The target is a PAS fold-3 domain-containing protein from Hyphomicrobiales.

Target sequence: MKPDGAVFMTSATEHGRNMHMRYPPIDGFWTWDIKRDRVYGDANLSDYFGLTLDEFSHGASLERWMQSIDRDDRPRVRLAIRKAIERRSGFREVYRVRSEKMGLRKILAVGQCYVDEVGEAALYPGWFVDLTKDAACEEQALREIHNHVGQAKDIAQAIGHDMLSYLLDNIEEEVEQRLDGRLRRRRSS

Starting minibinder sequence: MRRRYLKIFLKELEEGSEEQKAKPAQSLVAAVKAGFIDIDPGDPTADKLIEALEDLAQATKDPERRRIYADAAQFLRSLKEEQERRRRRR

Co-folded model of the target and the binder:
Amino acid sequence: MKPDGAVFMTSATEHGRNMHMRYPPIDGFWTWDIKRDRVYGDANLSDYFGLTLDEFSHGASLERWMQSIDRDDRPRVRLAIRKAIERRSGFREVYRVRSEKMGLRKILAVGQCYVDEVGEAALYPGWFVDLTKDAACEEQALREIHNHVGQAKDIAQAIGHDMLSYLLDNIEEEVEQRLDGRLRRRRSS
Amino acid sequence: MRRRYLKIFLKELEEGSEEQKAKPAQSLVAAVKAGFIDIDPGDPTADKLIEALEDLAQATKDPERRRIYADAAQFLRSLKEEQERRRRRR
């Protein structure tokens, strides 16, 4: 007989779960020298953010890094960075970056603020994970859920079960909102 | 000098609960991989960082944090060895 379908799907599900892992495999690294306003990164980060060799070698301002971020994500990311500095706290945001080499990529970016000896914000190292495969996997799963909920709703309506019809309609609306939000973010890219 | 930042990470790795130490371990690796901080072969702070990470990897009960500490320690040790070889060849 065929193997358990759960085993066959496990590797795709594990791959698509990077957004929710505490410590997913890291795709690239940065460090922000806050006082000098210079962001340094490894080669992968440079590729994702579309840095020139000169920018990679000397670091780039935070504003230059913001310009590689998808226009629709910039206000939210800018606010999150400002709050992280003010609070001397961690940063954890999902946003899209674009470069000629990598195209449009959805990343999870994580960082932490460190202070100097007098307590002033000085250093902001961090890392990122490319979630582009995870987003497609989540979109496909939401589409499957939507299909099953729609079928269940049709059955509940056919038997006249008002409470089940009401609950399933609310679930369908929630899934539709999540799918619509994901499509808008992808099209804005 | 950027190397004083190594002592900040050492403090973070030595103080507080083990649960809170994966972030400074990843932050240290990020600062080194981003090219912001170098590891000198003779720097005793670098040796203490590597030892602290190895101790954390052995002590933690969380497999994900164990991997983070072990990988960080291995990375720093390999980098230190590579830089020592470059100095001898110059």
């Amino acid at each position: 007989m065929k193997p358990d379908g759960a085993v066959f799907m496990t590797s795709a599900t594990e791959h698509g779960r990077n957004m929710h892992m505490r410590y997913p495999p890291i795709d690239g690294f940065w460090t922000w020298d806050i006082k000098r306003d210079r962001v340094y990164g490894d080669a992968n980060l440079s590729d994702y953010f579309g840095l020139t060799l000169d920018e990679f070698s000397h670091g780039a301002s935070l504003e230059r890094w913001m310009q590689s971020i998808d226009r629709d994500d910039r206000p939210r990311v800018r606010l999150a960075i400002r709050k992280a500095i003010e609070r001397r706290s961690g940063f954890r945001e999902v946003y899209r970056v674009r470069s000629e080499k990598m195209g449009l990529r959805k990343i999870l970016a994580v960082g932490q603020c460190y202070v100097d000896e007098v307590g002033e914000a000085a250093l902001y190292p961090g890392w990122f994970v490319d979630l582009t495969k995870d987003a497609a996997c989540e979109e496909q799963a939401l589409r499957e859920i939507h299909n099953h909920v729609g079928q269940a709703k049709d059955i509940a309506q056919a038997i006249g079960h008002d409470m089940l019809s009401y609950l399933l309609d609310n679930i369908e609306e929630e899934v539709e909102q999540r799918l619509d939000g994901r499509l808008r973010r992808r099209r804005s890219s | 000098m950027r190397r004083r930042y190594l002592k900040i990470f050492l403090k973070e790795l030595e103080e507080g609960s083990e649960e809170q130490k994966a972030k400074p371990a990843q932050s240290l690796v990020a600062a080194v991989k981003a090219g912001f901080i170098d590891i000198d072969p003779g720097d005793p702070t670098a040796d203490k960082l590597i030892e602290a990470l190895e101790d954390l990897a052995q002590a933690t009960k969380d497999p994900e944090r164990r991997r983070i500490y072990a990988d960080a320690a291995q990375f720093l040790r390999s980098l230190k060895e590579e830089q020592e070889r470059r100095r001898r060849r110059r």

All structures and binding effects described here are computed, not measured.

## Variant 1: Q83E

Binder Q83, in helix 4, has no lasting contact with the target. Here's the takeaway for Q83E: predicted binding holds about steady. The glutamate finds no partner either, which probably explains why the added charge matters little. The starting design remains the running best.

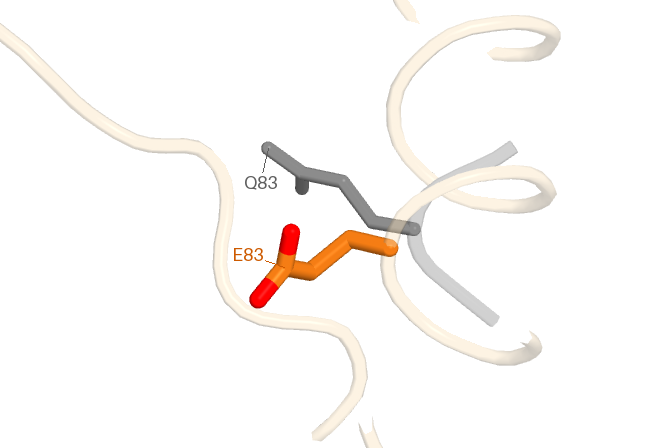
Q83E, with the old side chain gray and the new one orange; target residues, blue in close-ups, are too distant to appear here. Only one of the repeated predictions is pictured each time, with dashes for its possible hydrogen bonds; the description keeps to bonds found in a majority of the models.

## Variant 2: K33M

Binder K33, in helix 2, rests against target F29. The K33M variant's predicted engagement with the target remains about the same. Methionine keeps that contact and reaches target T13 and G16 as the binder shifts. Either long side chain can apparently cover the aromatic ring, and K33 stays.

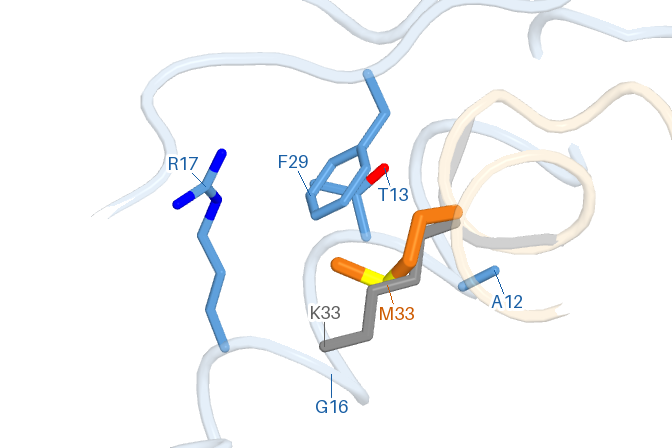
K33M near target T13, G16 and F29, with the old binder overlaid on the new pose.

## Variant 3: A22E and Q26M

In binder helix 2, A22 touches target Y23 and Q26 lies against target W127. Think of A22E with Q26M as a large upgrade to predicted binding.

M26 contacts both target I26 and W127, while E22 has no consistent partner. Binder I8 also meets target Y114. A nonpolar methionine plausibly suits the I26 and W127 patch better than a polar amide, but neither change is tested alone, so the credit cannot be divided. Both enter the running best.

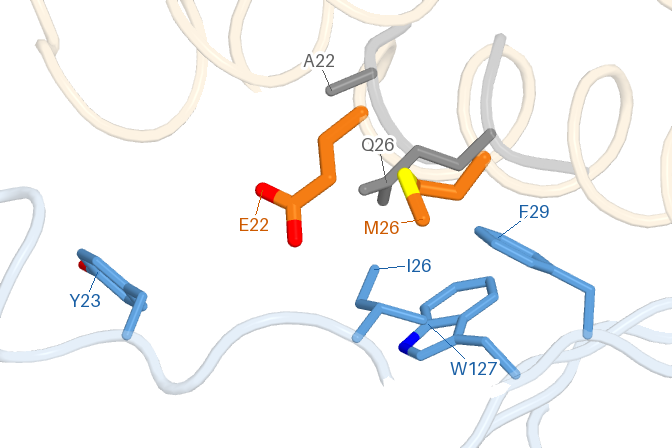
A22E and Q26M with target Y23, I26, F29 and W127.

## Variant 4: F36I

Binder F36 sits in a loop, against target T31, D33, Y40 and L123. F36I, when placed in the running best, shifts predicted binding sharply for the worse.

Isoleucine keeps those neighbors except D33, but the binder moves. Its A34 leaves target W30 and G41, and its S27 loses a hydrogen bond to target Y114. A shorter, branched side chain probably cannot fill the space as the flat ring does. F36 is retained.

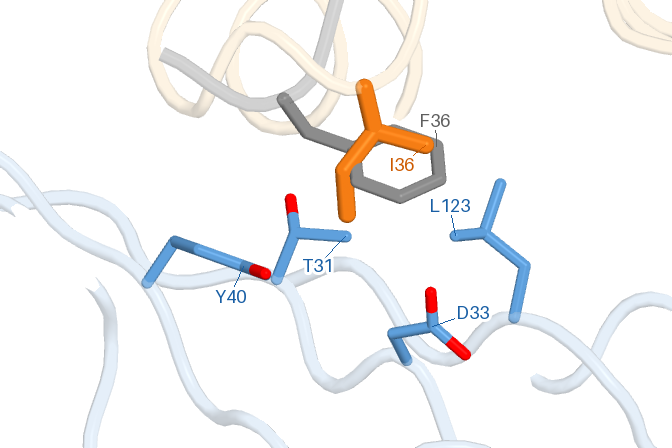
F36I among target T31, D33, Y40 and L123.

## Variant 5: M26F

Binder M26, in helix 2, covers target I26 and W127. One would expect the M26F variant, compared with the running best, to bind the target more tightly.

Phenylalanine keeps both contacts and adds target F8 and Y23, suggesting that a broad, rigid ring fits this largely aromatic cluster better. Elsewhere, binder K23 meets target Y114 and binder D71 hydrogen-bonds to the backbone of target M9, although binder S27 gives up its bond to Y114. This variant becomes the running best.

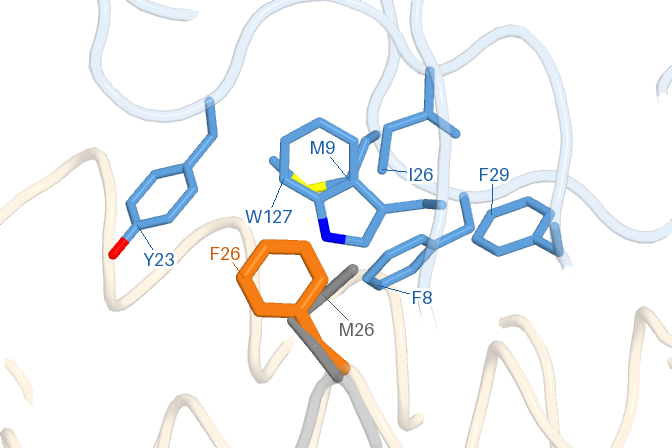
M26F with target F8, Y23, I26 and W127.

## Variant 6: K23N and K33S

In helix 2, binder K23 lies along target Q112 and Y114 and hydrogen-bonds to the backbone of C113, while binder K33 touches target F29. Annotation for K23N with K33S: predicted to be strongly affinity-reducing.

N23 only grazes Y114. S33 still touches F29 and makes a backbone hydrogen bond to target T13. The binder shifts, breaking the hydrogen bond from its E12 to target Y114 and the salt bridge from its D62 to target R22. Lost reach at position 23 is a plausible cause, though either change could contribute. Neither is kept.

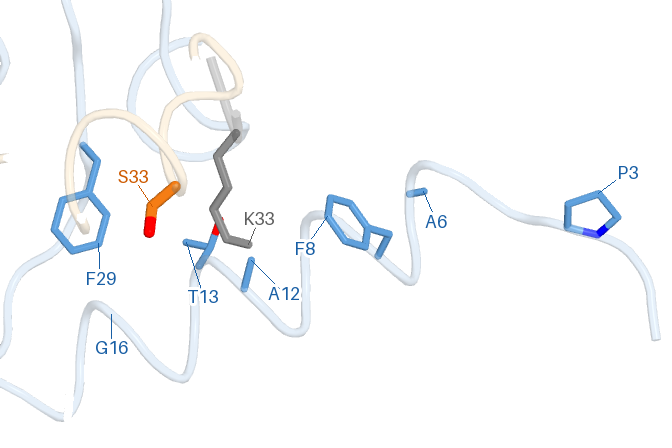
K33S near target F8, T13, G16 and F29.

## Variant 7: K23N and R67E

Binder K23 spans target Q112 to Y114, and binder R67, in helix 4, touches target M9 and hydrogen-bonds to the backbone of T10. Here's the takeaway for K23N with R67E: modelled binding deteriorates greatly.

Again N23 scarcely reaches Y114, the pose moves, and binder E12 loses its hydrogen bond. E67 settles against target M21. The repeated pattern casts suspicion on the short asparagine, and the running best stands.

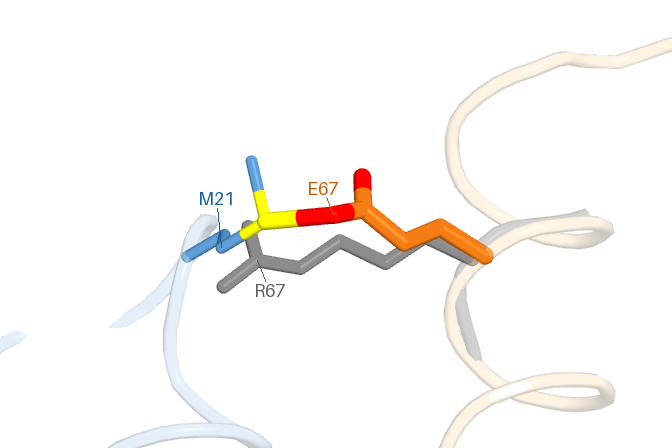
R67E beside target M21, with the old binder overlaid on the new pose.

## Variant 8: R67E

Here binder R67, the partner of target M9 and T10, changes alone. The R67E variant's engagement with the target is predicted to remain roughly steady.

Glutamate forms a salt bridge with target R17 and a hydrogen bond with target H20, which may offset the lost contacts. The change is not adopted, but it is a useful control: its neutrality points to K23N as the likely source of the previous drop.

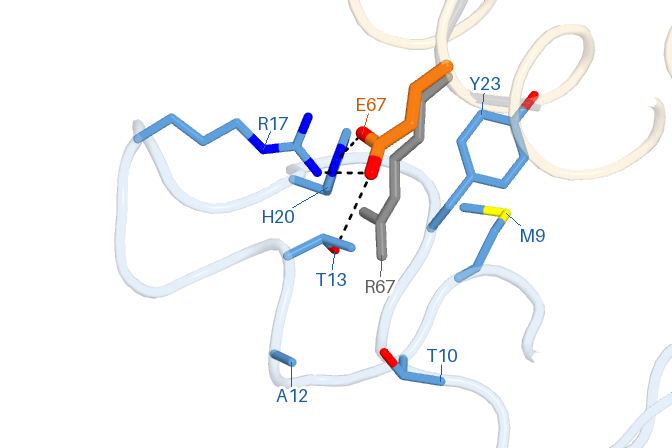
R67E with target M9, T10, R17 and H20.

## Variant 9: A30I and R67E

Binder A30, in helix 2, nestles against target P125 and G126 and makes a backbone hydrogen bond to target T31. Binder R67 contacts target M9 and T10. Think of A30I with R67E as a downgrade to computed binding.

I30 adds target F29 but loses the T31 bond, and E67 has no stable partner. The binder shifts, and its I8 and E12 lose interactions with target Y114. Since R67E alone is about neutral, the likelier cause is isoleucine's bulk where the helix runs close to the target's strands. Both changes are dropped.

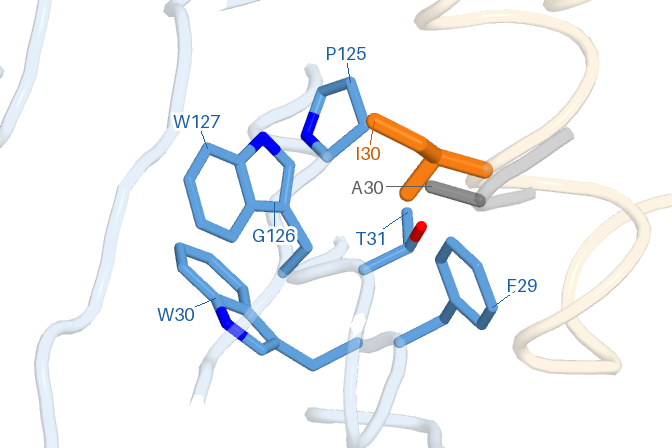
A30I against target F29, T31, P125 and G126.

## Variant 10: K23F

Binder K23 lines target Q112 and Y114 and bonds to the C113 backbone. K23F, when placed in the running best, shifts modelled binding very unfavorably.

The ring touches target G111, Q112, P125 and W127, but cannot donate lysine's hydrogen bond. As the pose moves, binder F26 leaves target F8, and binder E12 and S27 lose interactions with target Y114. Taken with K23N, this suggests that the site needs both length and a polar tip. K23 stays.

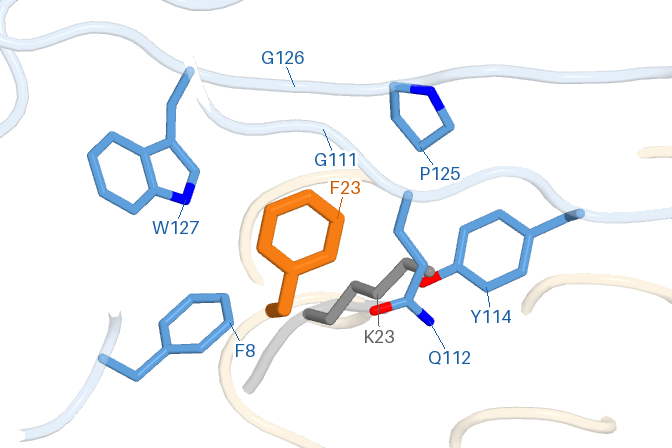
K23F near target Q112, Y114, P125 and W127, with the old binder overlaid on the new pose.

## Variant 11: I8M and A30H

Binder I8, in helix 1, leans on target Y114, while binder A30 sits against target T31, P125 and G126. One would expect the variant with I8M and A30H to bind far more weakly than the running best.

No reliable bound arrangement emerges, so there are no new contacts to interpret. Crowding by histidine would agree with the A30I result, but a role for I8M cannot be excluded. Neither change carries forward.

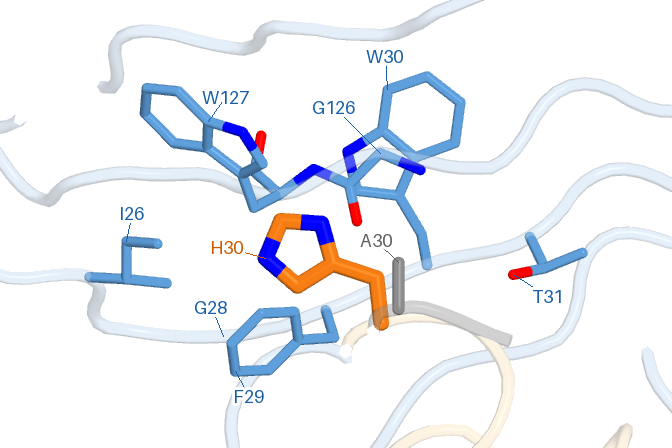
A30H near target F29, W30, T31 and G126, with the variant overlaid on the earlier design's pose.

## Variant 12: R67E and I68M

In helix 4, binder R67 contacts target M9 and T10, and binder I68 touches target M9 and Y23. Annotation for R67E with I68M: roughly affinity-neutral in the prediction.

E67 makes no persistent contact, and M68 keeps only Y23. Binder D71 loses its bond to target M9, while binder R65 gains contact with Y23. The contacts with M9 therefore seem dispensable. The running best is unchanged.

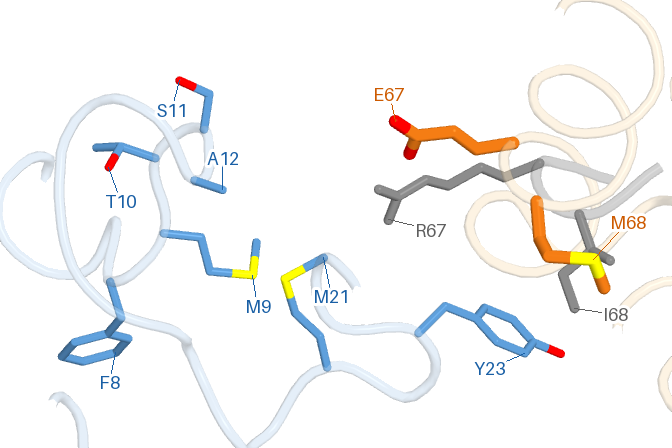
R67E and I68M with target M9, T10 and Y23.

## Variant 13: I68E and E82A

Binder I68 rests on target M9 and Y23, and E82, farther along helix 4, just brushes target D4. Here's the takeaway for I68E with E82A: predicted binding deteriorates sharply.

E68 trades its packing for a hydrogen bond to the backbone of target I26, and A82 has no regular partner. The binder shifts, separating its F26 from target F8 and its K23 from target Y114. Placing a charge in a nonpolar contact is the likelier problem, though the changes are not separated. Both are discarded.

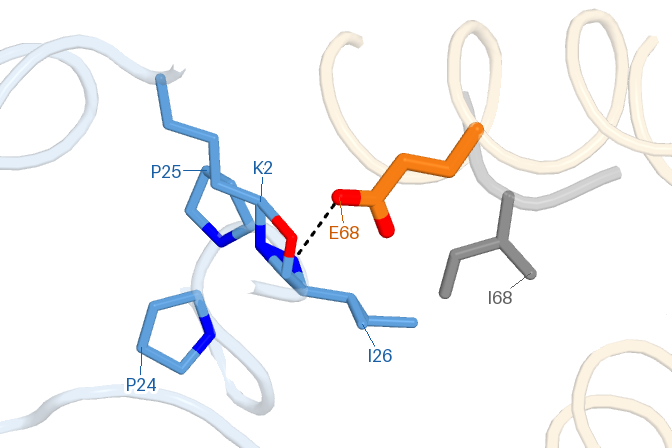
I68E near target P24, P25 and I26, with the old binder overlaid on the new pose.

## Variant 14: R67H and F75W

Along helix 4, binder R67 meets target M9 and T10, and binder F75 covers target P3 and A6. With R67H and F75W, predicted engagement with the target fades markedly.

Neither new side chain holds a contact, the pose moves, and binder F26 loses target F8. Because position 67 tolerates glutamate, the larger ring at 75 may be responsible, but histidine is not tested alone. Neither change is kept.

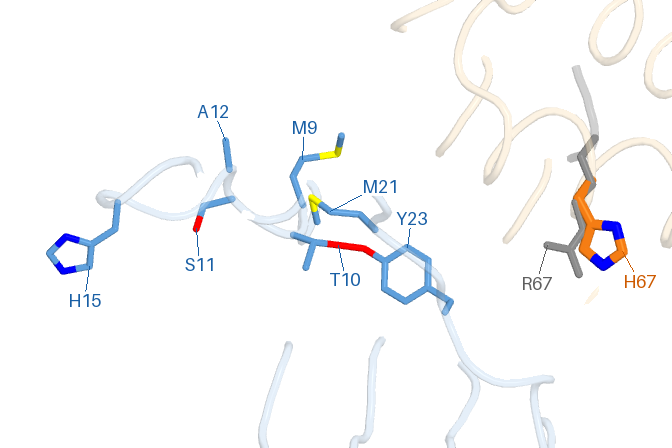
R67H with target M9, T10, M21 and Y23.

## Variant 15: D71S

Binder D71, in helix 4, touches target F8 and M9 and hydrogen-bonds to the M9 backbone. Think of D71S as an essentially neutral change for predicted binding.

Serine contacts target V7 and F8, while binder R67 and I68 also lose touch with target M9. Once more, holding M9 appears optional. The running best keeps D71.

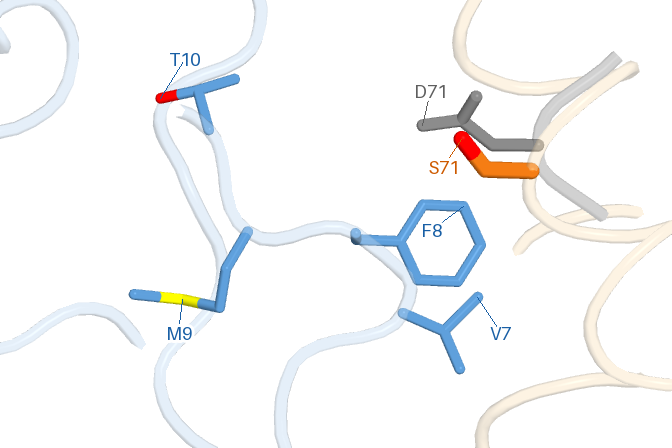
D71S beside target V7, F8, M9 and T10.

## Variant 16: A31Q

Binder A31, in helix 2, makes only glancing contact with target T31. A31Q, when placed in the running best, shifts computed binding steeply downward.

Glutamine touches target F29 and hydrogen-bonds to T31 and the backbones of W30 and G126, but the binder adopts a different pose. The longer side chain probably does not fit the original arrangement, so its new bonds come at the expense of the existing fit. A31 stays.

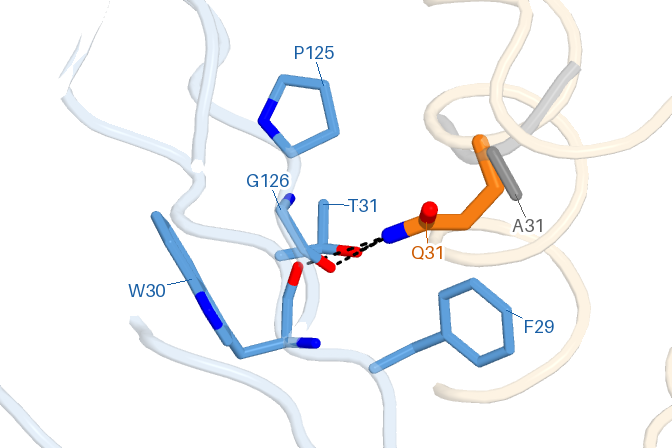
A31Q with target F29, W30, T31 and G126, with the old binder overlaid on the new pose.

## The resulting design

The overall best is variant 5, which carries A22E and Q26F (by way of methionine) and is predicted to bind far better than the start.

Final sequence: MRRRYLKIFLKELEEGSEEQKEKPAFSLVAAVKAGFIDIDPGDPTADKLIEALEDLAQATKDPERRRIYADAAQFLRSLKEEQERRRRRR

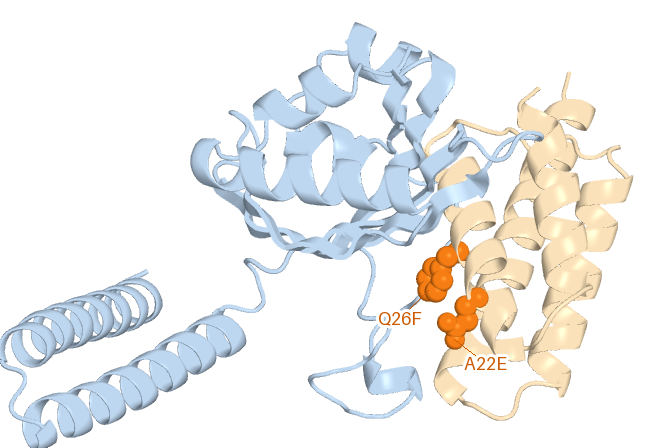
The whole final complex, with the target pale blue, the binder pale orange and the side chains that differ from the start as orange spheres.

The predictions favor an interface centered on binder helix 2. Position 26 does best with an aromatic ring among target F8, Y23, I26 and W127. Position 23 favors lysine, which runs along target Q112 and Y114 and bonds to the C113 backbone, over asparagine or phenylalanine. Positions 30 and 31 appear to need small side chains, and loop position 36 prefers phenylalanine to isoleucine against target T31, D33, Y40 and L123.

On helix 4, the predictions favor a nonpolar residue at 68 against target Y23 and phenylalanine at 75 against target P3 and A6, though both inferences rest on paired changes. K33M, R67E, D71S and Q83E are each tolerated. The changes to avoid are added bulk at 30 or 31, loss of the lysine at 23 or the ring at 36, and probably a negative charge at 68. Against this target, new local contacts offer little predicted benefit when they displace the rest of the binder.